The site on this target, an HTH cro/C1-type domain-containing protein, posed a problem of mixed chemistry. Greasy side chains on helices and a loop lay among acidic and basic ones, so an antibody Fv had to cover hydrophobic surface while accommodating the charges around it. Nothing was tested at the bench: all structures and effects on binding are model predictions.

Target sequence, possibly a single domain: MEDGKAYKMNLELIKKARIEKGDSLQKMVNLIEVLDKTKYYRRENGIINFKPEEIPLIAHILEIPLEKMFIKVSKKEIHCSK

Starting Fv: VH: QVQLKQSDAELVKPGASVKISCKASGYTFTWRFAHWVKQKPEQGLDWIGYIFIDISFTKYNEKFKDKVTLTADKSSSTASMHLNSLTSEDSAVYFCKRRVGTIEYWGQGTTLTVSS VL: DILMTQSHKFMSTSVGDRVSITCKASQDIEKLLAWYQQKPGRSPKVLIYSASNRQTGVPDRFTGSGSGTDFTLTISNVQSEDLTDYFCQQSDDFPWTFGVGTKLELK

Modelled complex:
């Protein structure tokens, strides 16, 4: 049982994958359709969270296995989740 | 030329189900999202939902989640909307649409008439 | 849900006039608003996206303005083919929602 563990989005992997595919922010937005450039930028840079429904779309477009979209965090990081 | 072609108008009885299809044709980029919109005879548009065709991921307007099921067949470039338990309130024109960059493509619309 | 309000269901105008159609969002939607034109029996056609950007092929007599909650579509030098229906639509959050529309009629 992994009590007290939490997960956050692996934003570094998401950004790296986009850059490695050669996708500008505008190209990424065109592929997602349901976000504009500003909304995508804020998410990729951790200013606001991706919504749960956005995660499968991003994972598929960037060819990231869904399980790799998250990383484990310490209890200290959980308390700073604002 | 990119086109979205919808299935023909339907006249159906209350309580029946119907499938409205939307097929992408012409030289085009990969079709990923199909959005569906309902328009009642007078005017006013309701966004029904979308399907992300690549993985058949759907999002519904809560208003329609028990009425509508969205599906897609990637190999035929066809998105479909299934409406169940039809009533006169379902009589409308239904549009499919997609966006590529800033350009929107709309189907010609499918008129559904539910006769009592 | 974000409510989109077009205060005038009908507006009367004359060819050559300038008319402004308004749309108000129930919350701040930044510039995530589109204006559509729809002629009878036809599908909607986008005129303006992102509040103020004219779509390719749309005459420059159509201009969009506003941000936040208050938006305006202005048609200068109204032509006879402009006497039809206009809708605003927000794309800030799901469900995407439309105004009820404004019908331009000949005075």

Numbering runs sequentially along each chain. Binder residues are marked VH or VL, and all others belong to the target. Each design was compared with the working design, the best so far, which began as the starting Fv.

## Design 1

VH Y50W and K59E changed a tyrosine resting on Val34 and a lysine salt-bridged to Glu53. Predicted affinity was far lower, and the complex could not be modelled reliably. Setting one acid opposite another plausibly hurt, though the larger ring may also have contributed.

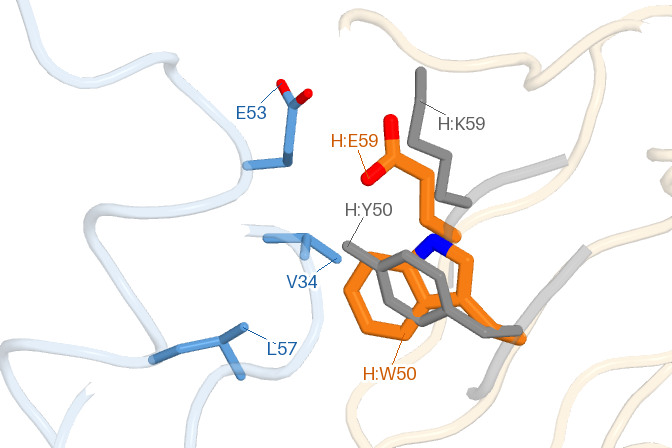
VH Y50W and K59E near Val34, Glu53 and Leu57, with old side chains gray, new ones orange and target residues blue. In every panel, a dashed line is a polar contact in that particular model; only those that persist from model to model count as bonds in the text.

## Design 2

VH F33L replaced a ring lying against Ile32, Glu33, Val34 and Leu57, while VH F52W enlarged one touching Leu57, His60 and Ile61. The design ranked far lower, with an uncertain binding mode. Both substitutions kept hydrophobic character, suggesting that shape mattered too.

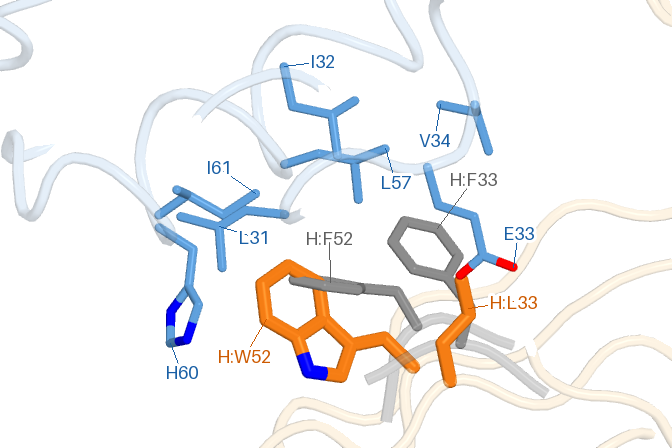
VH F33L and F52W overlaid on the earlier pose, near Ile32, Val34, Leu57 and His60.

## Design 3

VL D92H altered an aspartate that held Lys39 through a salt bridge and a backbone hydrogen bond; VL F94M removed a ring from Val34. The pair underperformed in silico and gave no dependable pose. Losing either the charge pair or the rigid cover over Val34 could account for this.

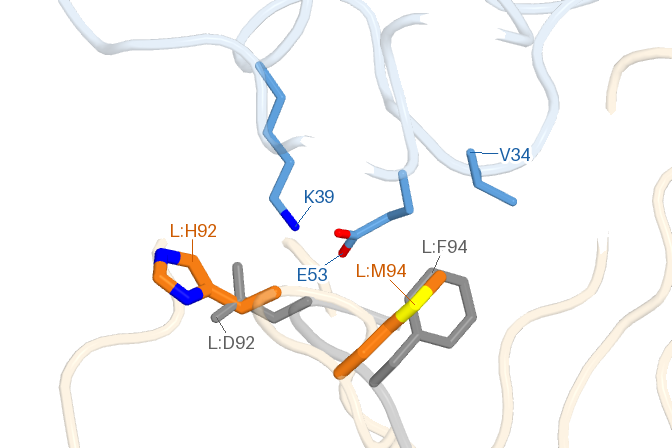
VL D92H and F94M near Val34, Lys39 and Glu53.

## Design 4

VH R32Y replaced an arginine that grazed Leu31 and Ile61, and VH D54A removed a hydrogen-bond partner of His60. The combination was computed to be unfavorable. Its placement was unresolved, leaving the cause open.

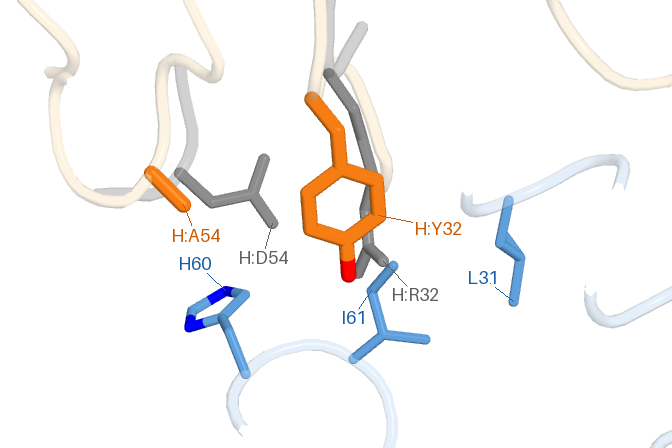
VH R32Y and D54A near Leu31, His60 and Ile61.

## Design 5

VH R32S shortened the same arginine, while VH G101D added a side chain where glycine just reached Asn30. The modelled interface deteriorated sharply, leaving no trustworthy geometry. An acid may have been unwelcome near Glu33, or the loop may have needed glycine's flexibility.

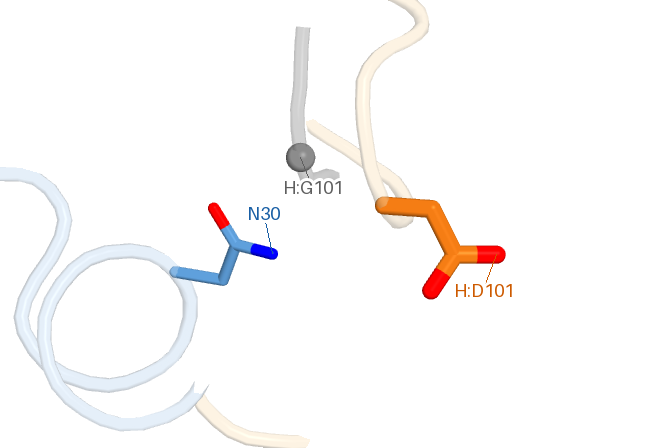
VH G101D overlaid on the earlier pose, beside Asn30.

## Design 6

VH R99Y replaced an arginine hydrogen-bonded to Glu33, and VL L32Y enlarged a leucine touching Asp36 and Lys39. Predicted affinity was much lower, and the model could not settle on a complex. Removing a positive charge from this acidic stretch was one possible cause, crowding by the rings another.

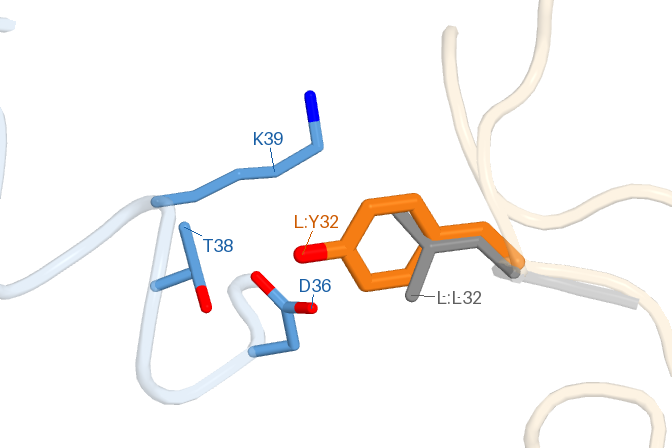
VL L32Y overlaid on the earlier pose, near Asp36, Thr38 and Lys39.

## Design 7

VH R99H again changed the partner of Glu33, this time with VL E30A, which removed a salt bridge to Arg42. The design ranked lower, and its contacts could not be trusted. Histidine, shorter and mostly neutral, may have been a poor stand-in for arginine.

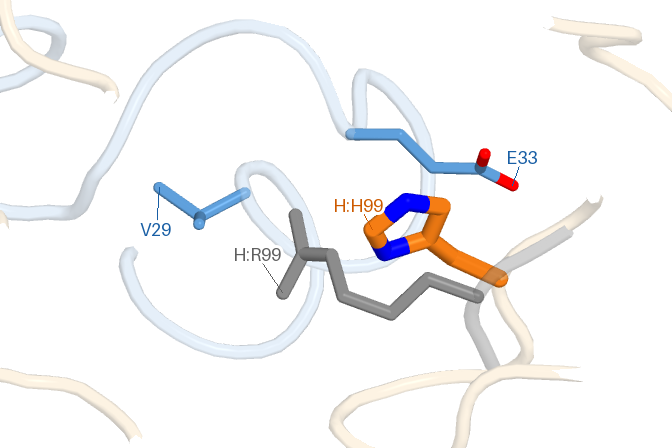
VH R99H near Val29 and Glu33.

## Design 8

VH W31Q changed a residue with no lasting target contact, VH F52H the ring on Leu57, His60 and Ile61, and VH K59R the lysine paired with Glu53. Together they underperformed in silico. With the pose in doubt, no single substitution could be blamed.

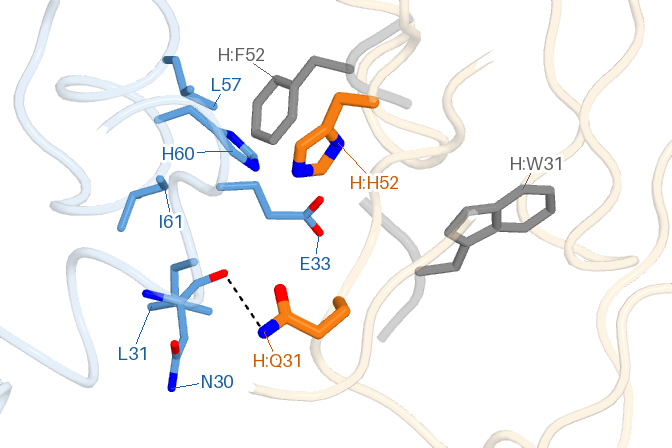
VH W31Q and F52H near Asn30, Glu33, Leu57 and His60.

## Design 9

VH Y50R put a charge in place of the tyrosine on Val34, and VH G101F put a ring in place of the glycine near Asn30. The result was computed to be unfavorable, without a reliable structure. Arginine probably suited the greasy valine poorly, and phenylalanine may have lacked room.

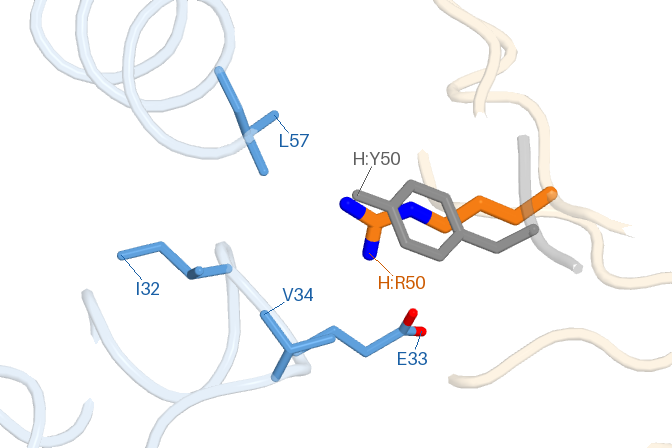
VH Y50R near Ile32, Glu33, Val34 and Leu57.

## Design 10

VH W31Q returned, with VH F57W at a ring touching Glu53, Pro56 and Leu57, and VH R99K at the arginine bonded to Glu33. Predicted affinity was higher, and this became the working design.

VH Trp57 kept the old contacts and added a hydrogen bond to the Glu53 backbone. Its indole NH, which phenylalanine lacks, offered a likely explanation, although the substitutions were not separated. VH Gln31 made no steady contact, VH Lys99 only brushed Glu33, and VL Glu30 now sat near the like-charged Asp36.

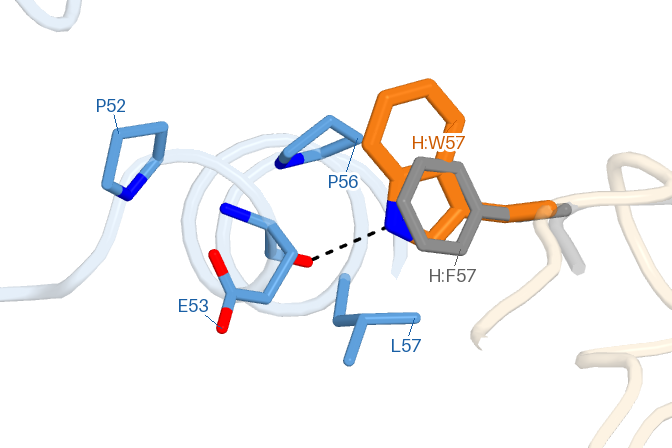
VH F57W near Pro52, Glu53, Pro56 and Leu57.

## Design 11

VH Y50I shrank the residue on Val34, and VH I55M replaced an isoleucine against Pro56 and His60. The modelled interface improved, and both were carried forward.

VH Met55 kept the same partners, while VH Ile50 only skimmed Val34. Elsewhere, VH Gln31 and VH His35 gained hydrogen bonds to Glu33, and VH Trp57 left Pro56 and reached Val34. VL Glu30 lost its bridge to Arg42, and VL Leu32 its contact with Lys39. The smaller side chain at VH 50 may have let the target's loop settle differently.

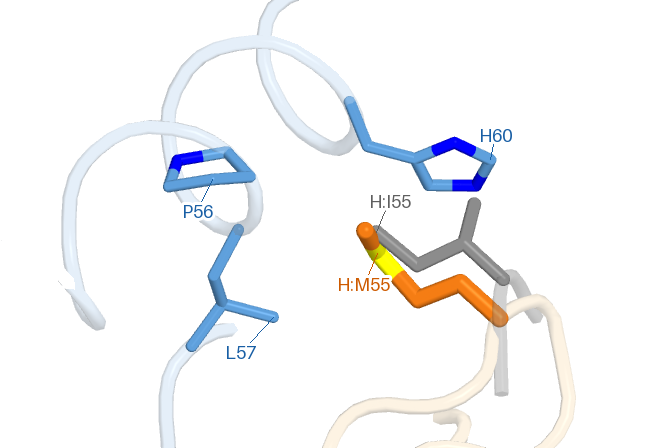
VH I55M near Pro56, Leu57 and His60.

## Design 12

VH F52H revisited the ring on Leu57, His60 and Ile61, while VH M55I restored isoleucine where methionine touched Pro56 and His60. The pair outperformed the working design in silico and replaced it.

VH His52 touched only Leu57, VH Ile55 lay against Leu57 and His60, and VH Ile50 closed onto Val34. However, VH Asp54 lost His60, and VL Asp92 approached the like-charged Asp36. These mixed changes did not clearly explain the gain. F52H had also appeared in Design 8, so its value could not be judged apart from its surroundings.

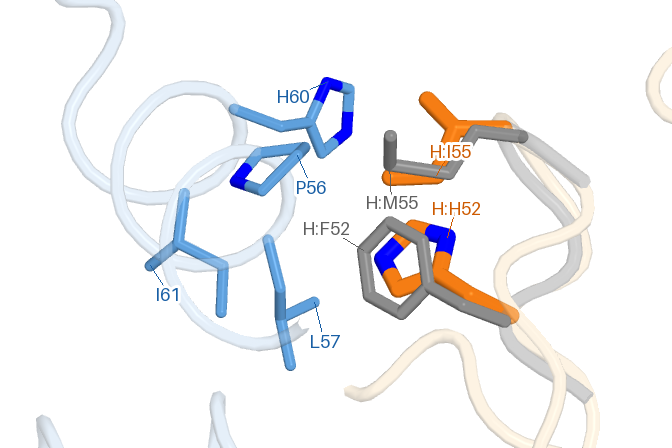
VH F52H and M55I near Pro56, Leu57, His60 and Ile61.

## Design 13

VH F33K replaced the ring spanning Ile32, Glu33, Val34 and Leu57, and VH K99R restored arginine where lysine now lay against Glu33. The design ranked far lower, with no credible pose. Since the starting Fv had accommodated that arginine, the likelier cause was a charge driven into the hydrophobic patch.

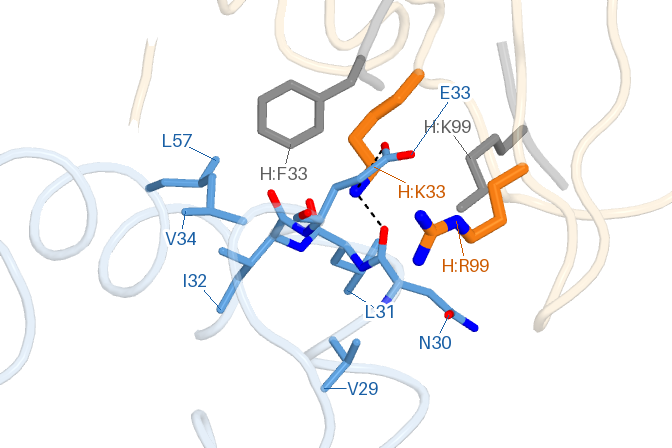
VH F33K and K99R near Ile32, Glu33, Val34 and Leu57.

## Design 14

VH Q31N shortened a glutamine that lay against Asn30 and Leu31 and hydrogen-bonded to Glu33 and the Asn30 backbone. VL L32V trimmed the leucine on Asp36. Predicted affinity was lower.

VH Asn31 kept the hydrogen bonds but lost the close packing, VL Val32 still reached Asp36, and VH Ile50 slipped off Val34. Side-chain length therefore seemed to matter even with the polar contacts preserved.

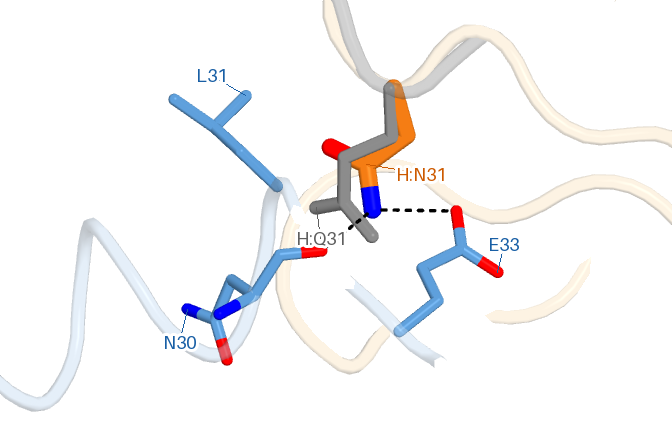
VH Q31N near Asn30, Leu31 and Glu33.

## Design 15

VH I55K changed the isoleucine on Leu57 and His60. VH W57F changed the tryptophan that touched Val34, Glu53 and Leu57 and bonded to the Glu53 backbone. The modelled interface deteriorated markedly.

VH Lys55 found no steady partner, and VH Phe57 kept the packing without the hydrogen bond. VH Gln31 also lost its bond to Glu33, and VH Ile50 its contact with Val34. These losses apparently outweighed contacts gained with His60 by VH Asp54 and VH Ser56, and the separation of VL Asp92 from Asp36.

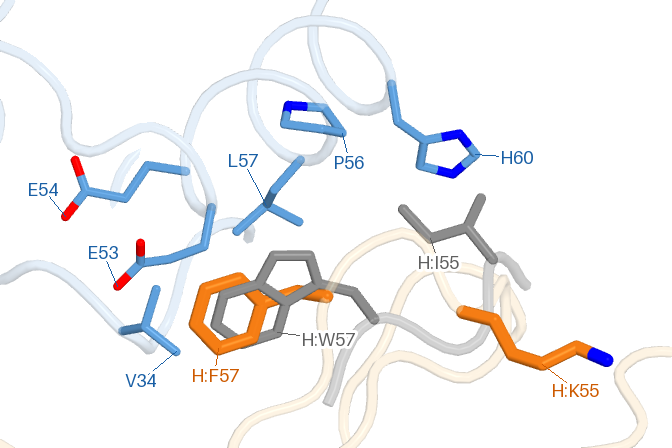
VH I55K and W57F near Val34, Glu53, Leu57 and His60.

## What the predictions favored

Design 12 was the best overall, ranking far higher than the start with a confidently modelled interface. It carried VH W31Q, Y50I, F52H, F57W and R99K, with VL unchanged.

Final Fv: VH: QVQLKQSDAELVKPGASVKISCKASGYTFTQRFAHWVKQKPEQGLDWIGIIHIDISWTKYNEKFKDKVTLTADKSSSTASMHLNSLTSEDSAVYFCKRKVGTIEYWGQGTTLTVSS VL: DILMTQSHKFMSTSVGDRVSITCKASQDIEKLLAWYQQKPGRSPKVLIYSASNRQTGVPDRFTGSGSGTDFTLTISNVQSEDLTDYFCQQSDDFPWTFGVGTKLELK

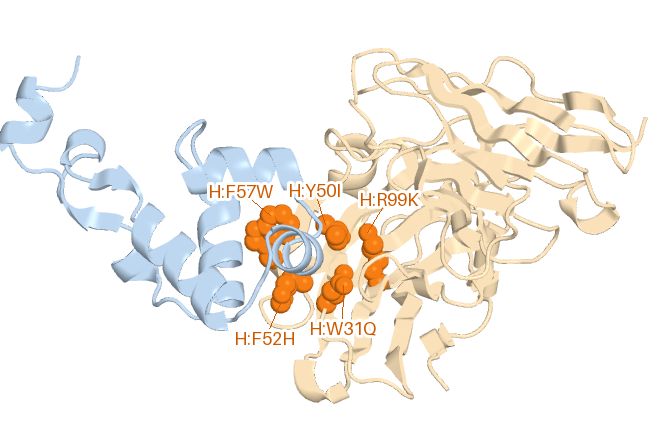
The final complex, with the target pale blue, the binder pale orange and side chains differing from the start as orange spheres.

Substitutions always came in groups, so preferences at single positions remained inferences. The predictions favored hydrophobic cover over Val34 and Leu57: phenylalanine at VH 33, a compact aliphatic residue at VH 50, an uncharged greasy one at VH 55, and aromatic rings at VL 94 and VL 96. Histidine sufficed at VH 52, while tryptophan at VH 57 combined packing with a backbone hydrogen bond.

Around that core, they favored hydrogen-bond donors for Glu33 at VH 31 and VH 35, with glutamine's reach at the former and lysine nearby at VH 99. Lysine at VH 59 complemented Glu53, and aspartate at VL 92 complemented Lys39. The changes to avoid, on these predictions, were positive charges at VH 33, 50 or 55, an acid opposite Glu53, rings at VH 99, and replacement of VH Gly101 with a bulky or acidic residue.